# Minibinder mutations against an actinomycete ester cyclase

Target, an ester cyclase from Actinomycetes: MDTKTVVRQFWAGYESGDLDATWARWVSPALRIHPSSGYEFTRETWLAAEKQLLEAFDDVSVTILDQVAEADRVATRWAVTATQKAPFFGVPSAGRTATLTGTTVDRIAGDQIVEHWAEVGVPQFLQQLTA

Starting binder, 69 residues: SDDEEDEARLRAYIILALFFSPDALREWLEENGYDISDDEFSPEVAAEIFRELGDEGMLEFALFLANYQ

Structure prediction before any mutation:
């Protein structure tokens, strides 16, 4: 399978909301997540964190803005738009719609993500929720 | 249970902060009187601090993070 398509399928799982199925299909059991800052960033803790974060939002929409691939690596520029329905990061819900943007690099093997790097605009997302 | 859900949510927020803004989290904790050595600092220690501070403390951190850059 094309490396860009693997990553697009992974992101499509966020709109369906079935992250367990998404991880089982598209994320290797041997996943390495960066940065490795001496904390337990594992496939399992990452999945658990993503599930908790998504519970605060409705109408999740993922847009793939750009992708560049070389060999077994793909860089993806993405935007996730969602509407807050419950407290998030201590911010009470005012029903605001906000957009989280980021760029990820993923290494692909056997049609699965085996290594993941990310830069994500969390401060700007929180600014939108608190405006 | 509600306690388990609250703990899981709190831990997810700490993981997010540590992944993208570890300097901000450490700086905010120090400004609020927490002197945590590198050897003692962990997601578990941070979660316990915010559990004690409650929703008001988490909101104050979220506002700090929103403007940290």
């Amino acid at each position: 399978m094309d490396t860009k398509t693997v990553v697009r399928q992974f992101w499509a799982g966020y709109e369906s909301g079935d992250l367990d199925a998404t991880w089982a299909r598209w994320v290797s059991p041997a996943l390495r997540i960066h940065p490795s800052s001496g904390y337990e960033f594992t496939r399992e803790t990452w999945l658990a964190a993503e599930k908790q974060l998504l519970e605060a939002f409705d109408d999740v929409s993922v847009t793939i803005l750009d992708q560049v691939a070389e060999a077994d690596r793909v860089a993806t520029r993405w935007a996730v738009t969602a509407t807050q329905k419950a407290p998030f990061f201590g911010v009470p819900s005012a029903g605001r719609t906000a957009t989280l943007t980021g760029t990820t690099v993923d290494r692909i093997a056997g049609d699965q993500i085996v290594e993941h790097w990310a830069e994500v605009g969390v401060p700007q997302f929180l600014q939108q929720l608190t405006a | 249970s509600d306690d388990e859900e609250d703990e899981a949510r709190l831990r997810a927020y700490i993981i997010l902060a540590l992944f993208f803004s570890p300097d901000a989290l450490r700086e905010w904790l120090e400004e609020n009187g927490y002197d945590i050595s590198d050897d003692e600092f962990s997601p578990e220690v941070a979660a316990e601090i915010f559990r004690e501070l409650g929703d008001e403390g988490m909101l104050e951190f979220a506002l700090f993070l929103a403007n940290y850059q």

The site is largely nonpolar. The binder's helix 1 lies across target Phe41, Ala49 and Leu53 and reaches strand residues Ile33, Ala118 and Val120. Its helix 4 covers the target's Phe89–Val91 loop and helical residues Leu126, Gln127 and Thr130.

All structures and binding outcomes here come from computation, and none has been measured. Each trial mutates the best design so far, called the parent.

## 1. p.Leu65Arg

If p.Leu65Arg is made, the binder is predicted to bind the target far worse. Binder Leu65, in helix 4, rests on target Leu126. Arginine keeps that contact but probably brings its charge into nonpolar surroundings. Helix 1 also adjusts: binder Tyr13 loses target Leu53 and its hydrogen bond to the Phe89 backbone. The starting design remains the parent.

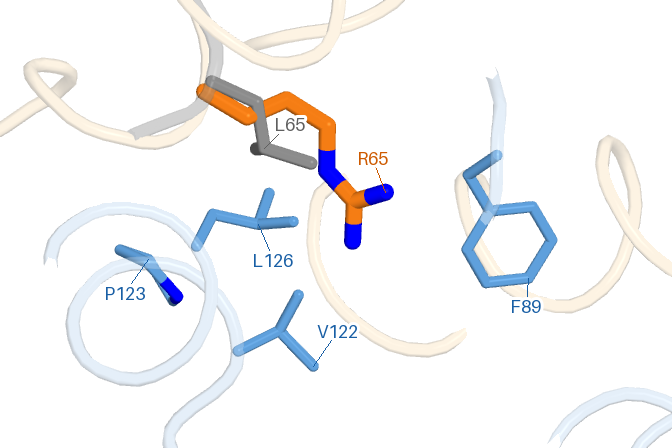
Binder p.Leu65Arg near target Phe89, Val122, Pro123 and Leu126, with the old side chain gray, the new one orange and target residues blue. Each close-up shows one of several predicted models, with close polar atoms joined by dashes; the text counts only contacts that most of the models share.

## 2. p.Leu16Glu/p.Phe20Met

The pair p.Leu16Glu/p.Phe20Met, in helix 1, strongly disfavors predicted binding. Binder Leu16 sits among target Leu53, Phe89 and Val122, whereas glutamate meets only Ala49. Binder Met20 keeps target Val122 but gives up Val120, and binder Tyr13 again loses its hydrogen bond. A carboxylate is costly to bury in such a greasy patch, though the methionine may share the blame. Neither mutation is kept.

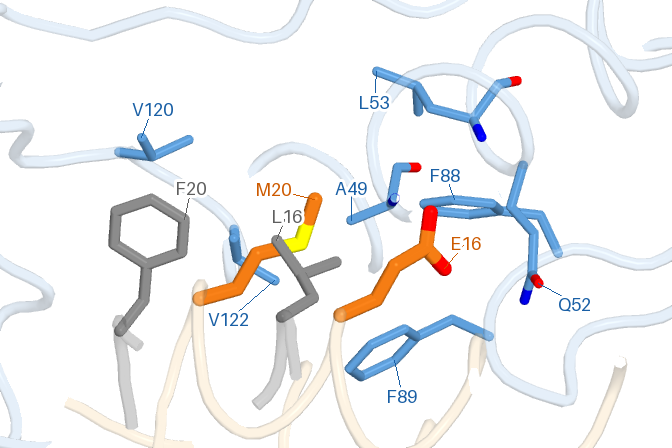
Binder p.Leu16Glu/p.Phe20Met with target Ala49, Leu53, Phe89, Val120 and Val122.

## 3. p.Ile15Leu/p.Ala66Pro

The p.Ile15Leu/p.Ala66Pro variant is expected to leave the binder about as able to bind the target. Binder Leu15 touches target Phe41 just as isoleucine does. At the end of helix 4, Pro66 trades target Leu126 for Pro123 and stays against Gln127, without alanine's backbone hydrogen bond. Proline may do little harm so near the chain's end. The parent stands.

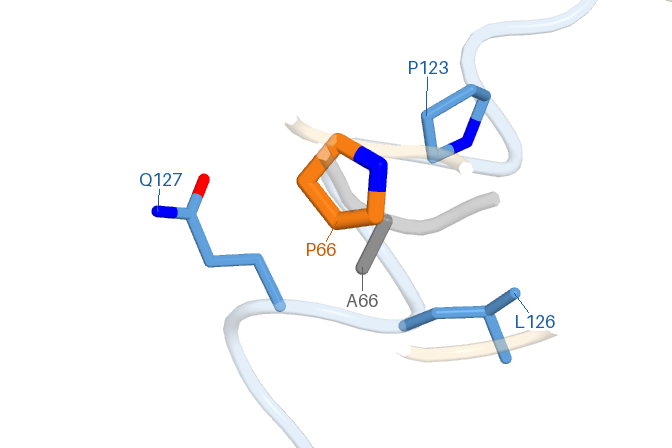
Binder p.Ala66Pro beside target Pro123, Leu126 and Gln127.

## 4. p.Ala8Lys

The forecast for p.Ala8Lys on this target is a probable wash. Binder Ala8, early in helix 1, only grazes target Gln52, and the longer lysine settles against it. Meanwhile binder Glu5 comes near the like-charged target Glu55. The extra packing at this edge position may be too small to matter or may be offset by repulsion. Ala8 stays.

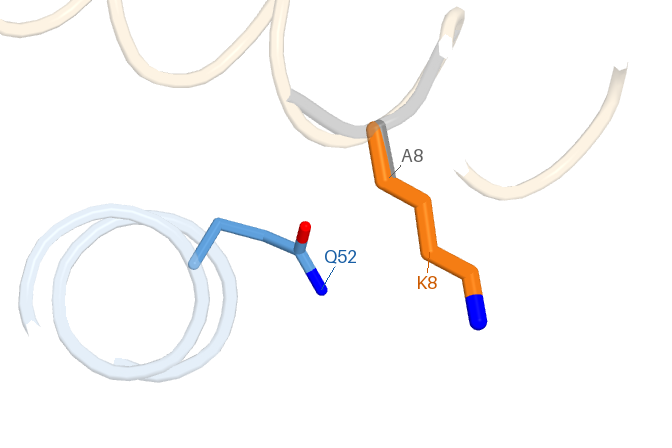
Binder p.Ala8Lys next to target Gln52.

## 5. p.Pro43Met/p.Ala62Asn

If we introduce p.Pro43Met/p.Ala62Asn, we see much looser predicted binding. In the parent, binder Pro43 in helix 3 leans on target Tyr39, and binder Ala62 in helix 4 lies against target Phe89. The variant cannot be placed reliably, so its contacts are unknown. Asparagine may be too large and polar beside the ring, or losing proline may unsettle helix 3. Both mutations are dropped.

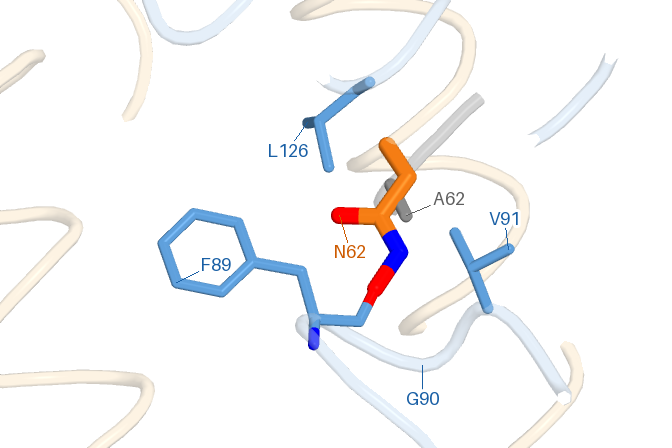
Binder p.Ala62Asn with target Phe89, Gly90, Val91 and Leu126.

## 6. p.Leu16Phe/p.Met58Tyr

Compared with the parent, p.Leu16Phe/p.Met58Tyr produces looser modelled binding. Binder Phe16 holds target Leu53 and Val122 but loses Phe89. Binder Tyr58, in helix 4, keeps target Phe89 but lacks methionine's contact with Gly90. Rigid rings may fit around this loop less well than aliphatic side chains, although their separate effects are unknown. The parent is unchanged.

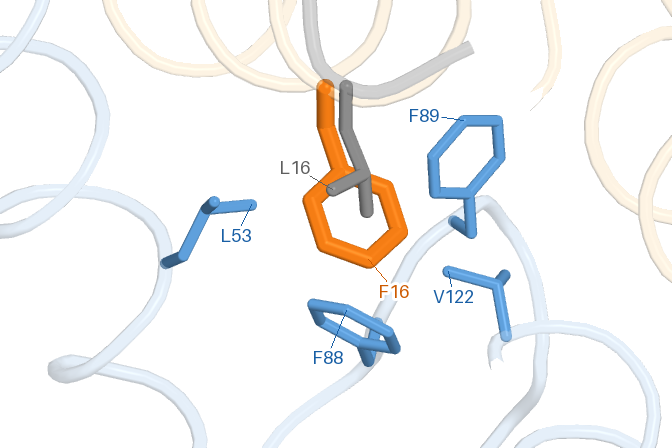
Binder p.Leu16Phe among target Leu53, Phe88, Phe89 and Val122.

## 7. p.Ile15Met

If p.Ile15Met is made, the binder is expected to bind the target better. Binder Ile15, in helix 1, rests on target Phe41. Methionine keeps that contact and extends to Ala49, while binder Phe20 moves from target Val120 to Pro123. A longer, flexible nonpolar chain plausibly fills this space better than branched isoleucine or leucine. This variant becomes the parent.

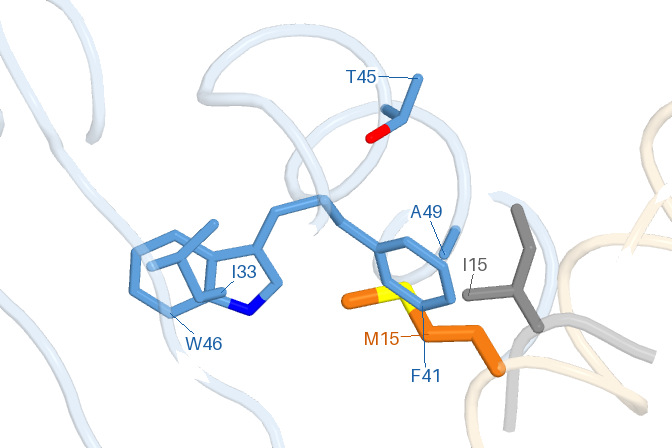
Binder p.Ile15Met with target Ile33, Phe41, Thr45, Trp46 and Ala49.

## 8. p.Leu18Met/p.Phe61Asn

Within the binding region, p.Leu18Met/p.Phe61Asn heavily disfavors computed binding. In the parent, binder Leu18 lies on target Tyr39 and Phe41, and binder Phe61, in helix 4, meets target Phe89. No dependable binding arrangement emerges for the variant. Replacing an aromatic ring with a small polar amide is the more drastic change, but this trial alone cannot assign the loss. The pair is discarded.

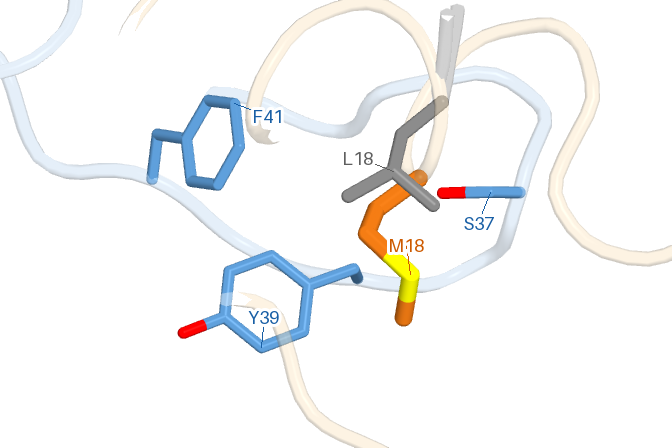
Binder p.Leu18Met, laid onto the parent's pose, near target Ser37, Tyr39 and Phe41.

## 9. p.Phe20Ile/p.Leu65Tyr

The p.Phe20Ile/p.Leu65Tyr variant is predicted to leave the binder less able to bind the target. Binder Ile20 keeps target Val122 and exchanges Pro123 for Val120. Binder Tyr65 adds target Val122 and Pro123 to leucine's Phe89 and Leu126, while binder Met15 loses target Ala49. The broader contact at position 65 does not explain the decline, which could reflect crowding or the missing ring at position 20. Neither is retained.

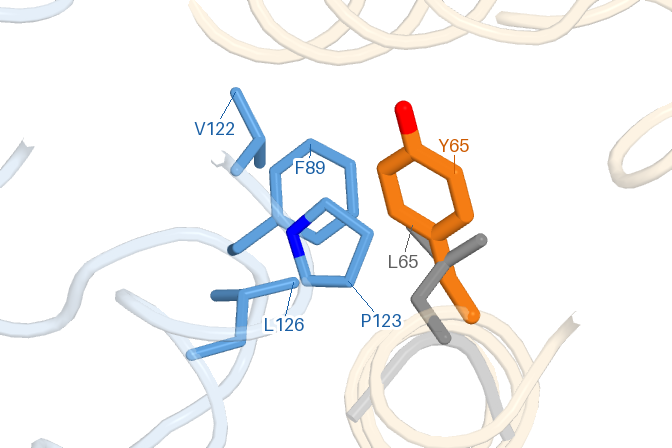
Binder p.Leu65Tyr with target Phe89, Val122, Pro123 and Leu126.

## 10. p.Phe19Lys

The prediction for p.Phe19Lys is a probable wash. Binder Phe19, in helix 1, covers target Ile33 and Pro35, whereas lysine lies against Phe41. Binder Phe20 shifts from target Pro123 to Ala118 and Val120, which may compensate. Position 19 seems able to accept a charge, perhaps because lysine's long hydrocarbon stem can pack while its tip stays solvated. The parent keeps Phe19.

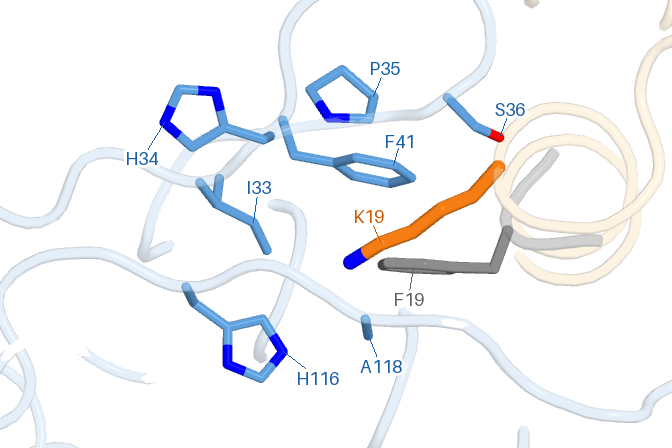
Binder p.Phe19Lys near target Ile33, Pro35, Phe41, His116 and Ala118.

## 11. p.Leu16Asn

If we introduce p.Leu16Asn, the modelled result is looser binding. Of leucine's target partners Leu53, Phe89 and Val122, asparagine retains only Phe89, and binder Ala12 loses target Ala49. This single mutation isolates position 16 and suggests that the patch prefers a nonpolar side chain, since even an uncharged amide is unfavorable. It is not carried forward.

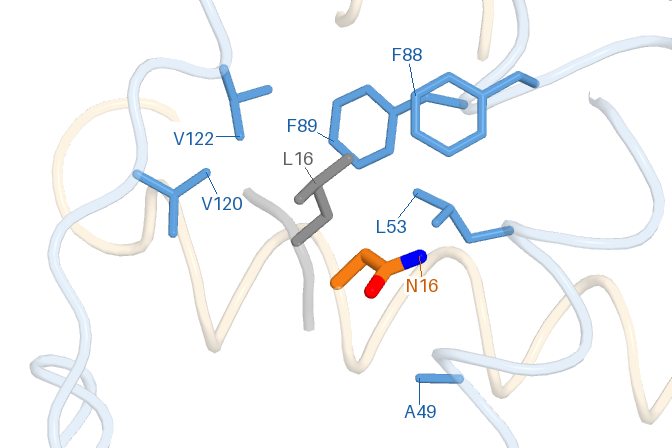
Binder p.Leu16Asn among target Ala49, Leu53, Phe89 and Val122.

## 12. p.Ala12Leu/p.Tyr13Trp

Relative to the parent, p.Ala12Leu/p.Tyr13Trp produces weaker predicted binding. Binder Ala12 nestles against target Ala49, Gln52 and Leu53, while leucine meets Ala48 and Ala49. Binder Trp13 keeps target Phe88 and Phe89 and gains Gln52, but loses Leu53 and tyrosine's hydrogen bond to the Phe89 backbone. The added bulk probably disturbs the seating of helix 1, and either residue could be responsible. Both are set aside.

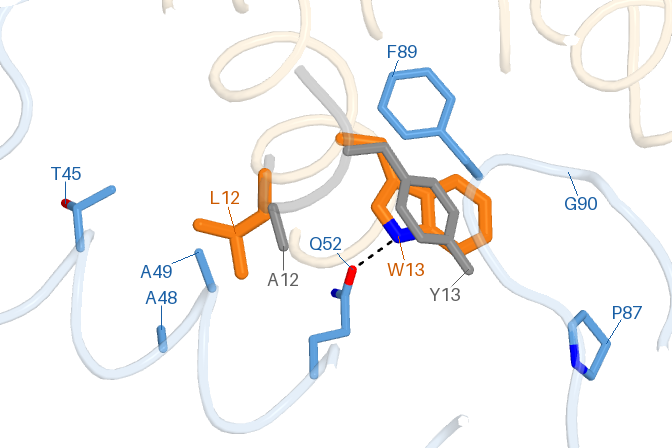
Binder p.Ala12Leu/p.Tyr13Trp with target Ala48, Ala49, Gln52 and Phe89.

## 13. p.Leu18Met

If p.Leu18Met is made alone, the binder is predicted to bind about equally well. Methionine merely brushes target Ser37, Tyr39 and Phe41, where leucine packs against both rings. Binder Ser42 picks up target Tyr39, possibly making up the difference. This tolerance points to p.Phe61Asn, alone or in combination, as the cause of the loss in trial 8. Leu18 stays.

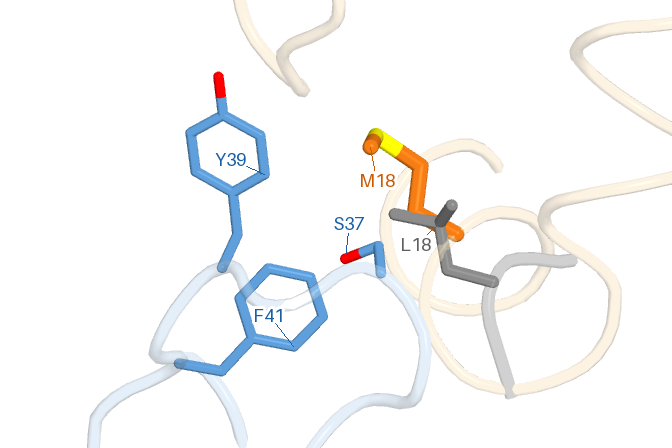
Binder p.Leu18Met beside target Ser37, Tyr39 and Phe41.

## 14. p.Leu18Gln/p.Phe20Val

In helix 1, p.Leu18Gln/p.Phe20Val disfavors modelled binding. The binder shifts on the target. Its Gln18 leaves target Tyr39, keeps Phe41, and forms hydrogen bonds to Glu50 and, through its backbone, to Ser36 and Ser37. Binder Val20 meets target Phe89 in place of Val122 and Pro123. The new polar bonds apparently fail to repay the disturbed nonpolar packing. The parent stands.

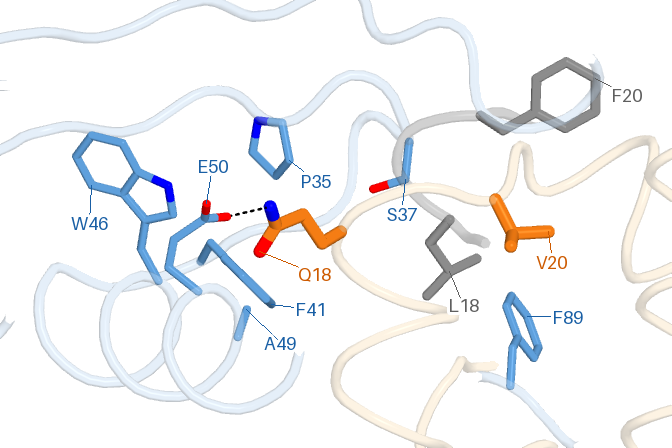
Binder p.Leu18Gln/p.Phe20Val, with the parent laid onto the variant's pose, near target Ser37, Phe41, Glu50 and Phe89.

## 15. p.Ala17Pro/p.Leu18Gln

The p.Ala17Pro/p.Leu18Gln variant is expected to leave the binder far less able to bind the target. Binder Ala17 only skims target Phe89, while proline meets Phe41. Binder Gln18 again hydrogen-bonds to target Glu50, this time losing both Tyr39 and Phe41. Proline has no backbone NH and may distort helix 1 at the heart of the interface, though glutamine may also contribute. Neither mutation is kept.

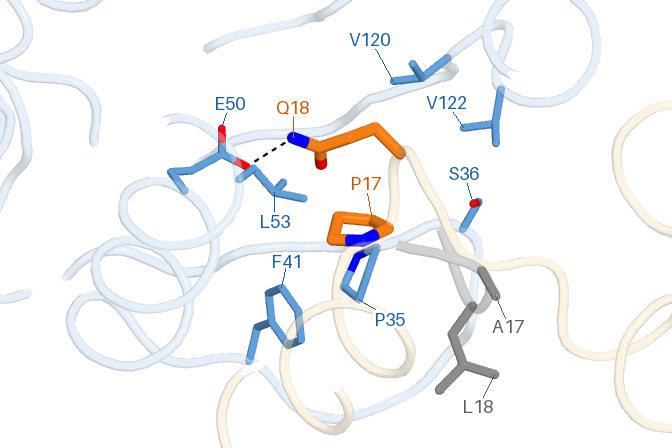
Binder p.Ala17Pro/p.Leu18Gln, with the parent laid onto the variant's pose, near target Pro35, Phe41 and Glu50.

## 16. p.Leu16Val/p.Phe19Arg

The forecast for p.Leu16Val/p.Phe19Arg is a probable improvement. Binder Val16 preserves leucine's contacts with target Leu53, Phe89 and Val122. Binder Arg19 keeps phenylalanine's target partners Ile33 and Pro35, adds Phe41, and hydrogen-bonds to His116, a bond that lysine does not make. Binder Phe20 moves from target Pro123 to Ala118 and Val120, and binder Met15 lets go of target Ala49. Arginine's packing stem and polar tip offer a plausible explanation, but valine may contribute too. Both mutations are carried forward.

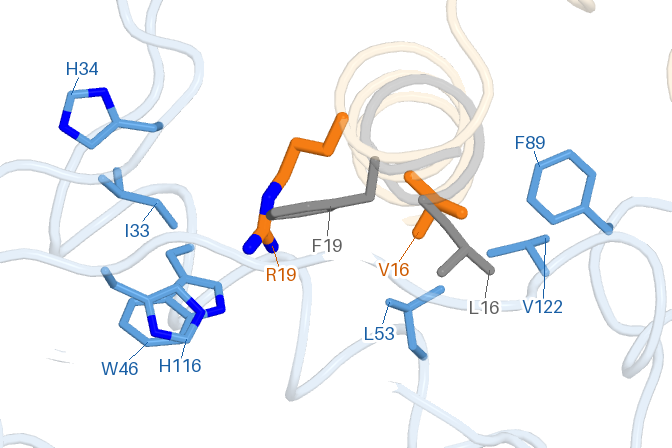
Binder p.Leu16Val/p.Phe19Arg with target Ile33, Leu53, Phe89, His116 and Val122.

## The resulting design

The best design overall is p.Ile15Met/p.Leu16Val/p.Phe19Arg. It is predicted to bind far better than the starting binder, and its interface is modelled with confidence.

Final binder: SDDEEDEARLRAYIMVALRFSPDALREWLEENGYDISDDEFSPEVAAEIFRELGDEGMLEFALFLANYQ

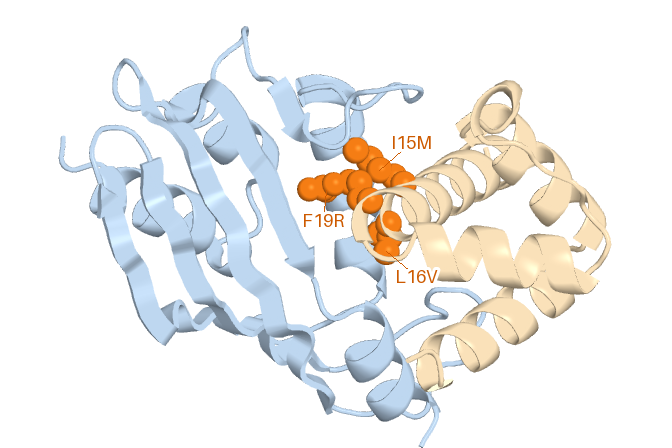
The final complex, with the target pale blue, the binder pale orange and the side chains that differ from the start as orange spheres.

## What this target wants from a binder

The predictions favor a closely fitted, mostly nonpolar face built from binder helices 1 and 4. In helix 1, they favor methionine at 15, which ends up against target Phe41, Thr45 and Trp46, and a modest aliphatic side chain at 16, between target Leu53, Phe89 and Val122. Binder position 18 takes leucine or methionine beside target Tyr39 and Phe41. Position 19 accepts a long basic side chain, and in the best design arginine there reaches target His116.

The best design also retains small Ala12, Tyr13 with its hydrogen bond to the target Phe89 backbone, and Phe20 over target Ala118, Val120 and Val122. In helix 4, binder Met58, Phe61 and Ala62 gather around target Phe89, and binder Leu65 covers target Pro123 and Leu126. Support for most of these comes from paired mutations and is less certain. Binder positions 8 and 66 appear more forgiving.

The predictions argue most directly against a polar residue at binder position 16 and arginine at 65. More tentatively, they disfavor asparagine at 61 or 62, glutamine at 18, extra bulk at 12 and 13, smaller side chains at 20, and proline within helix 1. New hydrogen bonds appear most useful when the surrounding nonpolar packing is preserved.